Designing a minibinder against a Streptomyces NUDIX hydrolase

The binder covers a surface of this Streptomyces NUDIX hydrolase that is built mostly from loops, with smaller contributions from strands and a helix. Aromatic side chains lie there among positively charged arginines. All structures and binding outcomes described here come from computation, not experiment.

Target sequence: MSAGKRSAGLLLFRTTGTGSERDVEVLIGHMGGPFWAGRESAAWSVPKGEYGPDEEPAAAARREFEEELGVPVPDGVWLPLGEARQRSGKTVTVWAVEAELDVASVVPGTFTMEWPRGSGVQQEFPEMDRFAWCTPEQAAERLIAGQRVFVQRLRAQVRGAAASPEA

Starting binder, 85 residues: SLEEEEERTAEQYFRNIRFLREDLRELRRLLRELRRAKGKGEDTEEIKEEIEMAIFKIKLVMALIRAILIQYFRIRRLRRFFRRQ

Folding the sequences together gives this model.
Amino acid sequence: MSAGKRSAGLLLFRTTGTGSERDVEVLIGHMGGPFWAGRESAAWSVPKGEYGPDEEPAAAARREFEEELGVPVPDGVWLPLGEARQRSGKTVTVWAVEAELDVASVVPGTFTMEWPRGSGVQQEFPEMDRFAWCTPEQAAERLIAGQRVFVQRLRAQVRGAAASPEA
Amino acid sequence: SLEEEEERTAEQYFRNIRFLREDLRELRRLLRELRRAKGKGEDTEEIKEEIEMAIFKIKLVMALIRAILIQYFRIRRLRRFFRRQ
């Protein structure tokens, strides 16, 4: 099996509730450009991007977050959420960081593509055109299927930590 | 000229018909992969998302072809009008 492309991403989260009701909200972005416009379900992604063999995945995750959101990664402990392989052959590695972020402060990065197809016209689009804090149920509906696993892994870690509280 | 505009519009039409054929071929490939995955009991969610995107791309190119045809026949009407002058 040939190596597919590799991406790395950062999933900001914040905790909600207490005790047995402890859960998370996660920050995800709606994919930009004409193929995603008007689509809500399975059209959102963890902020992430491709990296080459000479870049460490965590460094790529930080770089891509800062490029796509236009703000520095908040301070915090990075919780590994592991890898997921997409059907395309792409491997995505994600970390979670507990933080607050005001979505109004985001300055989205952009990309350029020929649009319409065959027109010769180059147009600029945001890589992600909206960001939102989502419950796990909202994230499951919005995220492309191959990324849903990261929210489930995060939720399990956060809820597992709450289940073993004593010092 | 109107003749040059008609030729350019026809070229756009032909080009986008090729794009439509490519997109239909991709949809047929994905539908075969979906049937194969269902027969094996494999997870089909990613394939279904790919199919939805393929259908959306087909809808977009069909809308563009429709617009090109409208423009093409407008040019032809104008050429008939000016020939009568």

At the start, the binder's second helix lays Met53, Phe56, Lys57 and Leu60 against target Phe35, while its glutamates reach target Arg87, Ala145 and Arg148. From the first helix, binder Phe19 and Asp23 meet the target loop carrying Arg117. Each trial makes a substitution in the best design so far and is judged against that design.

Trial 1. Phe56Thr, in the second helix, is predicted to be strongly advantageous. Threonine rests against target Phe35, as phenylalanine did. Elsewhere, binder Glu49 loses its salt bridge to target Arg148, and binder Met53 loses contact with target Arg39. These losses do not explain the gain, though a smaller side chain may let the helix settle more comfortably against the aromatic loop. Thr56 is carried forward.

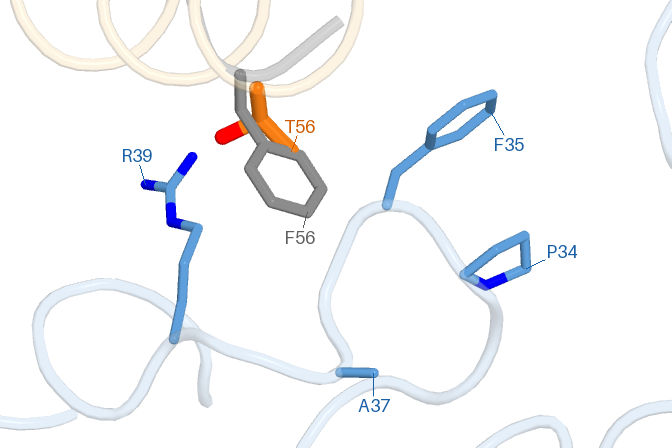
Phe56Thr near target Pro34, Phe35 and Arg39, with the old side chain in gray, the new one in orange and target residues in blue. Here and below, any dashes link polar atoms that lie close in one sampled model; the discussion ignores those that don't recur across predictions.

Trial 2. Thr56Asp has a large negative predicted effect. The position trades its contact with target Phe35 for a salt bridge to target Arg39, and binder Glu49 pairs with target Arg148 again. A carboxylate is costly to pull out of water, and beside an aromatic ring that cost probably outweighs the new charge pairs. Thr56 stays.

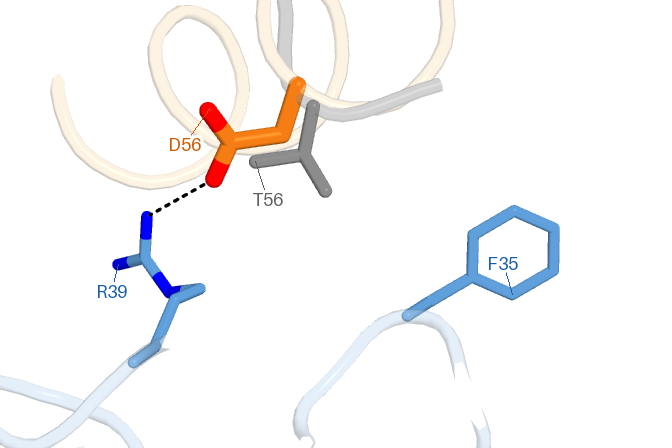
Thr56Asp beside target Phe35 and Arg39.

Trial 3. Gln12Ile, in the first helix, is predicted to be tolerated, without a gain. Glutamine has no lasting contact with the target, whereas isoleucine touches target Ser119. Binder Asn16 gains a hydrogen bond to the backbone of target Arg117, while binder Glu22 loses its salt bridge to that arginine. The changes may cancel, and Gln12 is kept.

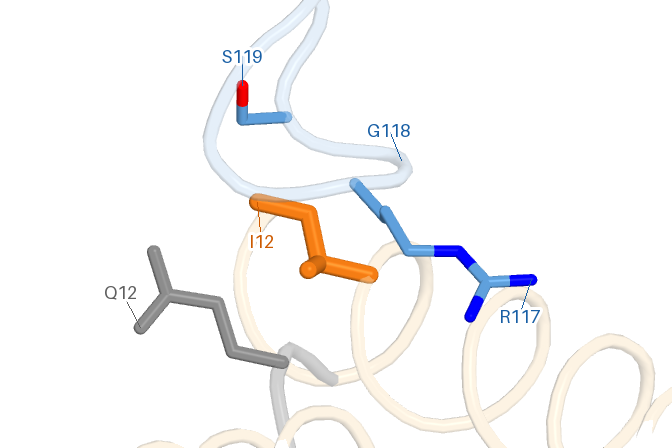
Gln12Ile with target Arg117, Gly118 and Ser119.

Trial 4. For Thr56Val, the predicted effect is neutral. Valine has nearly the shape of threonine, with a methyl in place of the hydroxyl, and it also lies against target Phe35. This suggests that a compact, uncharged side chain matters more here than the hydroxyl does. The best design so far retains threonine.

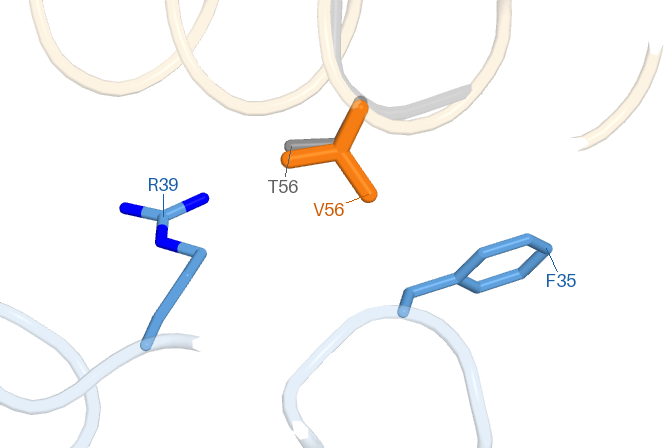
Thr56Val next to target Phe35 and Arg39.

Trial 5. Glu46Gln, in the second helix, is predicted to be damaging. Glutamine still touches target Arg87 and hydrogen-bonds to its backbone, but the contact with target Gln86 disappears. The amide also removes a negative charge near the arginine, so weaker electrostatic attraction may add to the lost packing. Glu46 remains.

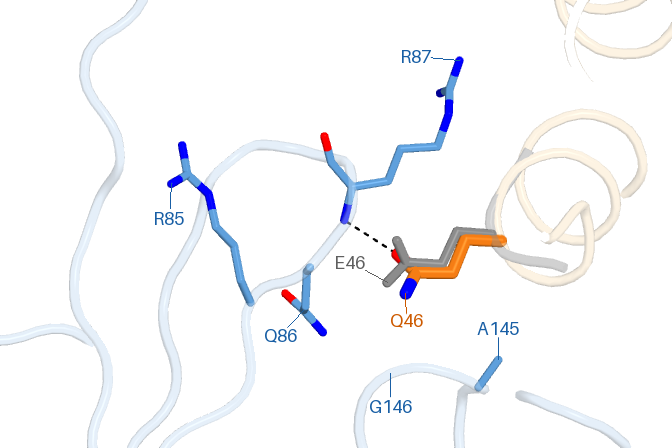
Glu46Gln among target Arg85, Gln86, Arg87, Ala145 and Gly146.

Trial 6. Glu45Gln, one residue earlier, is predicted to be tolerated. The salt bridge to target Arg148 goes, leaving glutamine only grazing that residue and target Ala145. Binder Glu49 picks up a bridge to the same arginine, which may compensate. With no net benefit, the substitution is dropped.

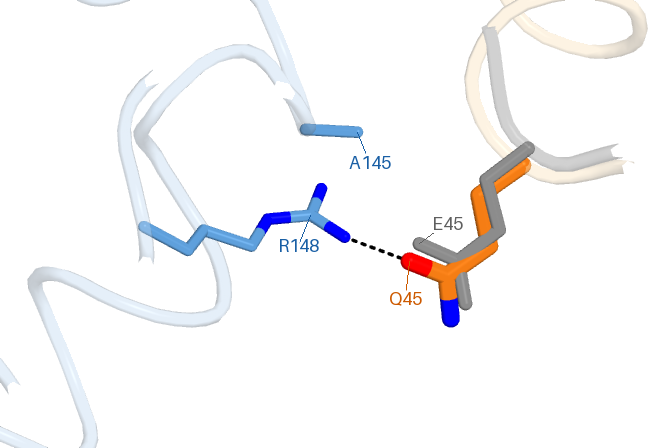
Glu45Gln near target Ala145 and Arg148.

Trial 7. The predicted effect of Leu64Tyr, farther along the second helix, is positive. Both side chains sit against target Pro116, in a strand. Aromatic rings often stack well on proline, which may explain the improvement even though binder Glu22 loses its salt bridge to target Arg117. Tyr64 joins Thr56 in the best design so far.

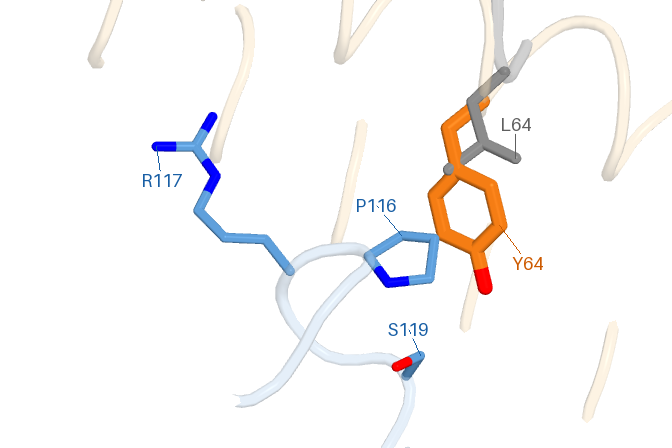
Leu64Tyr with target Pro116, Arg117 and Ser119.

Trial 8. Met53Phe, in the second helix, comes out neutral in the prediction. Like methionine, phenylalanine nestles against target Phe35 and Trp36, so this aromatic patch seems to accept either hydrophobic partner. Binder Lys57 also comes close to target Arg117, a meeting of like charges that could offset any benefit from the ring. Met53 is retained.

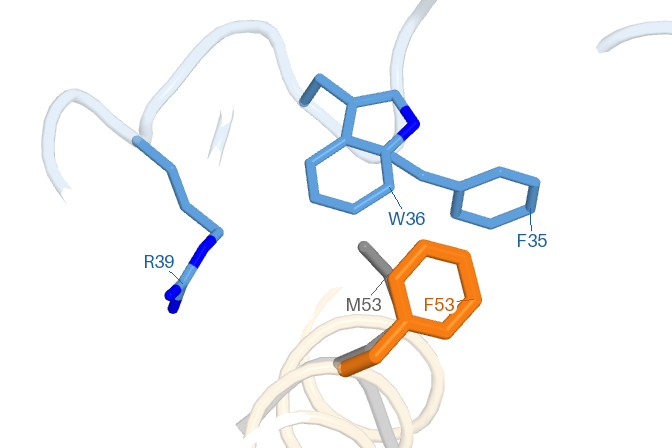
Met53Phe beside target Phe35, Trp36 and Arg39.

Trial 9. Phe19Tyr, in the first helix, is predicted to be tolerated but no better. Either ring lies along target Arg117 and Gly118, and the added hydroxyl makes no new contact with the target. The substitution is not carried forward.

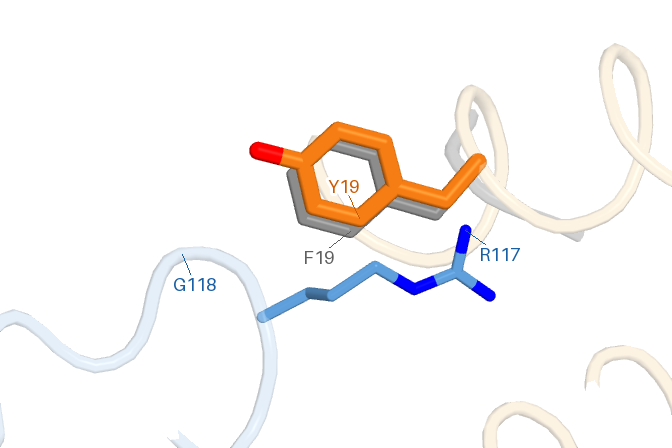
Phe19Tyr alongside target Arg117 and Gly118.

Trial 10. Met53Lys is predicted to be severely damaging. Methionine contacts target Phe35 and Trp36, but the lysine variant cannot be placed reliably on the target, so its contacts are unknown. A plausible reading is that a positive charge is unwelcome on a hydrophobic patch with target Arg39 nearby. Methionine stays.

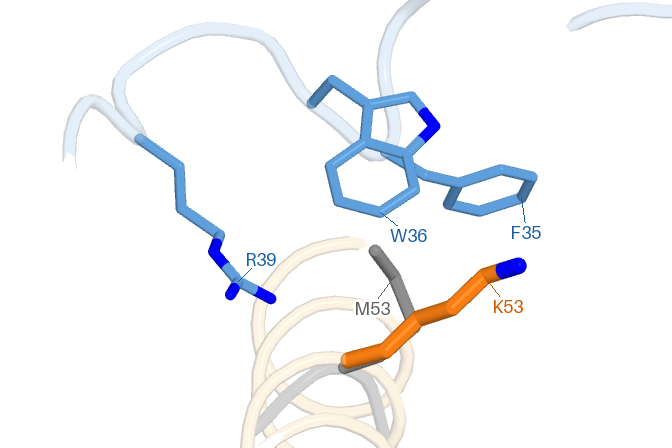
Met53Lys with target Phe35, Trp36 and Arg39.

Trial 11. Arg79Leu, near the end of the second helix, leaves the prediction essentially unchanged. Neither side chain keeps up any contact with the target, which fits a position outside the interface. Arg79 is kept.

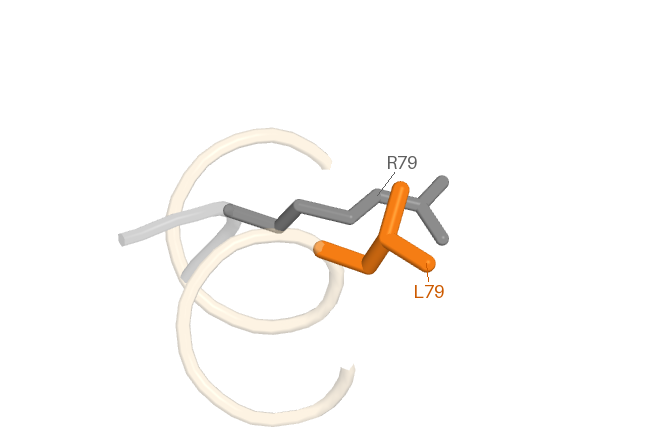
Arg79Leu, with no target residue close enough to be drawn.

Trial 12. Glu45Asp is predicted to be tolerated. Aspartate is one methylene shorter than glutamate, yet it preserves the salt bridge to target Arg148. Since glutamine is also accepted here, neither length nor charge appears critical. The best design so far keeps Glu45.

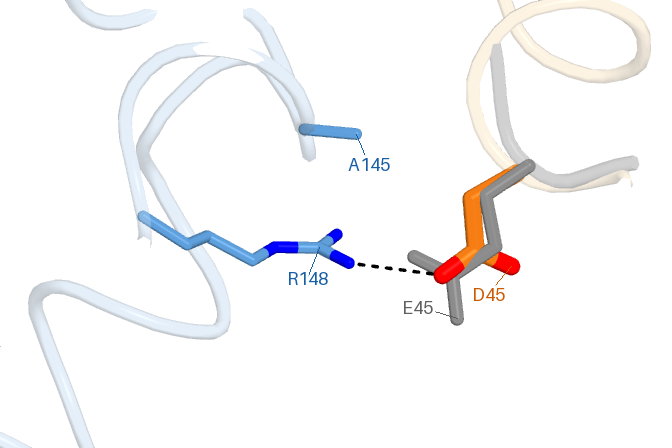
Glu45Asp beside target Ala145 and Arg148.

Trial 13. For Glu50Arg, in the second helix, the predicted effect is strongly negative. Glutamate forms a salt bridge with target Arg87, while the arginine variant yields no trustworthy bound arrangement. Reversing the charge probably turns attraction into repulsion, although there are no dependable new contacts to confirm this. Glu50 stays.

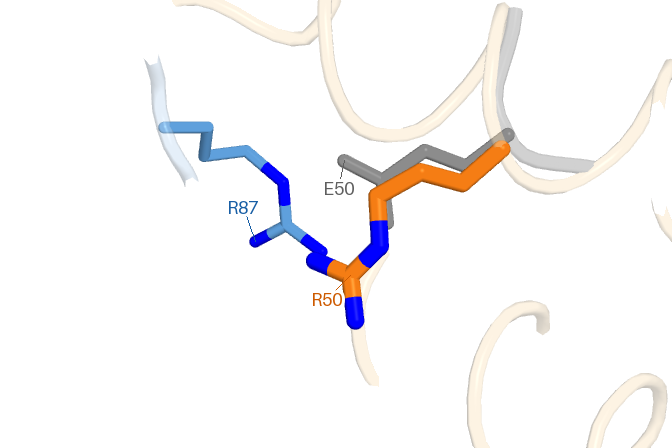
Glu50Arg near target Arg87, with the variant laid onto the earlier design's pose.

Trial 14. Phe19Ile is predicted to be advantageous. Isoleucine keeps the contact with target Arg117 and gives up the one with target Gly118, while binder Lys57 gains a backbone hydrogen bond with that arginine. A side chain smaller than phenylalanine or tyrosine may let this loop sit more favorably against the binder. Ile19 is carried forward with Thr56 and Tyr64.

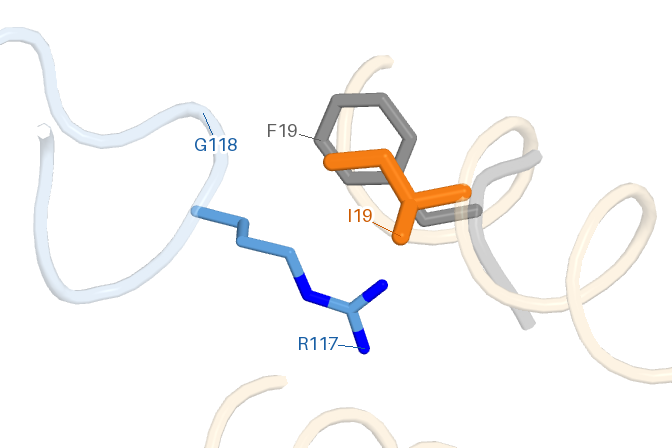
Phe19Ile next to target Arg117 and Gly118.

Trial 15. Glu49Asp, in the second helix, has a neutral predicted effect. Glutamate lies against target Ala42, Ile144 and Ala145 and hydrogen-bonds to the backbone of Ala145. The shorter aspartate keeps only the hydrogen bond, which suggests that the packing adds little. Glu49 remains.

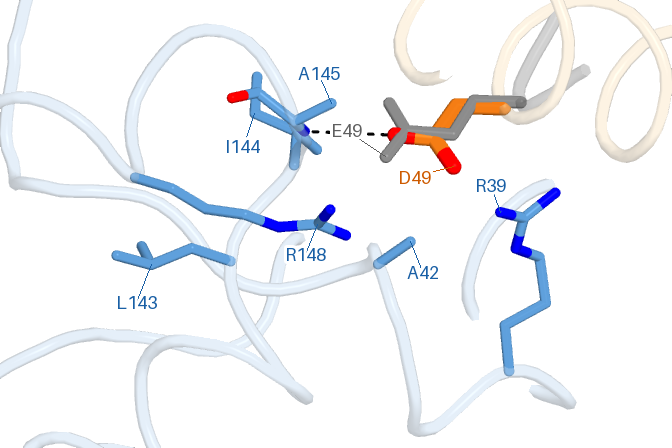
Glu49Asp among target Ala42, Ile144, Ala145 and Arg148.

Trial 16. Met53Trp is predicted to be highly damaging. Tryptophan touches target Phe35 and Trp36 just as methionine does, so the contacts alone do not explain the drop. Because phenylalanine is accepted, the larger double ring may exceed the available room. The substitution is discarded.

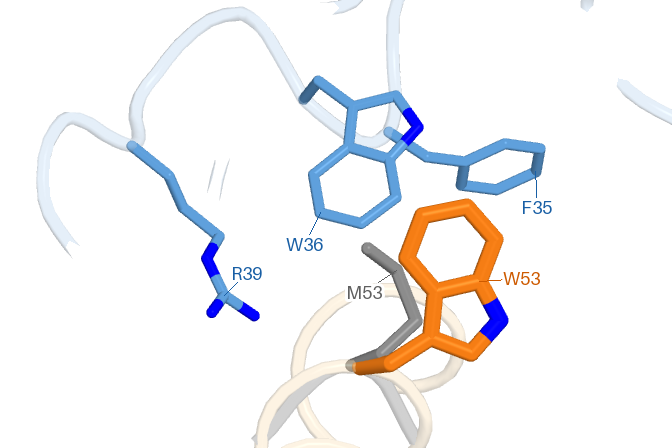
Met53Trp near target Phe35, Trp36 and Arg39.

The best design overall comes from trial 14 and carries Phe19Ile + Phe56Thr + Leu64Tyr. Its predicted advantage over the starting binder is large, and its interface is modelled with confidence.

Final sequence: SLEEEEERTAEQYFRNIRILREDLRELRRLLRELRRAKGKGEDTEEIKEEIEMAITKIKLVMAYIRAILIQYFRIRRLRRFFRRQ

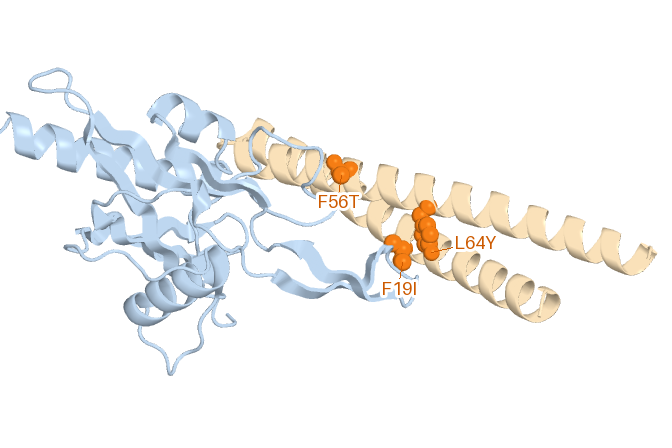
The whole final complex, with the target in pale blue, the binder in pale orange and the side chains that differ from the start as orange spheres.

Against target Phe35 and Trp36, the predictions favor uncharged side chains of limited size at binder positions 53 and 56. Position 56 does best with compact threonine or valine, and much worse with phenylalanine or aspartate. Position 53 accepts methionine or phenylalanine, while lysine and tryptophan are to be avoided. Along target Pro116 and Arg117, the preference is for tyrosine over leucine at binder position 64, and for isoleucine over phenylalanine or tyrosine at position 19.

Around target Arg87, the predictions favor negative charge: binder Glu46 is best not neutralized, and Glu50 best not reversed. Binder Asp23 and Glu33 also form modelled salt bridges, to target Arg117 and Arg87 respectively, and binder Lys57 and Leu60 help cover target Phe35, though no trial tests these positions. There is more freedom at binder positions 12, 45 and 79, and either acid serves at 49. Overall, the predictions favor a binder that fits the aromatic loop without crowding it, offers acids to target Arg87, and does not give up hydrophobic contact for the sake of another salt bridge.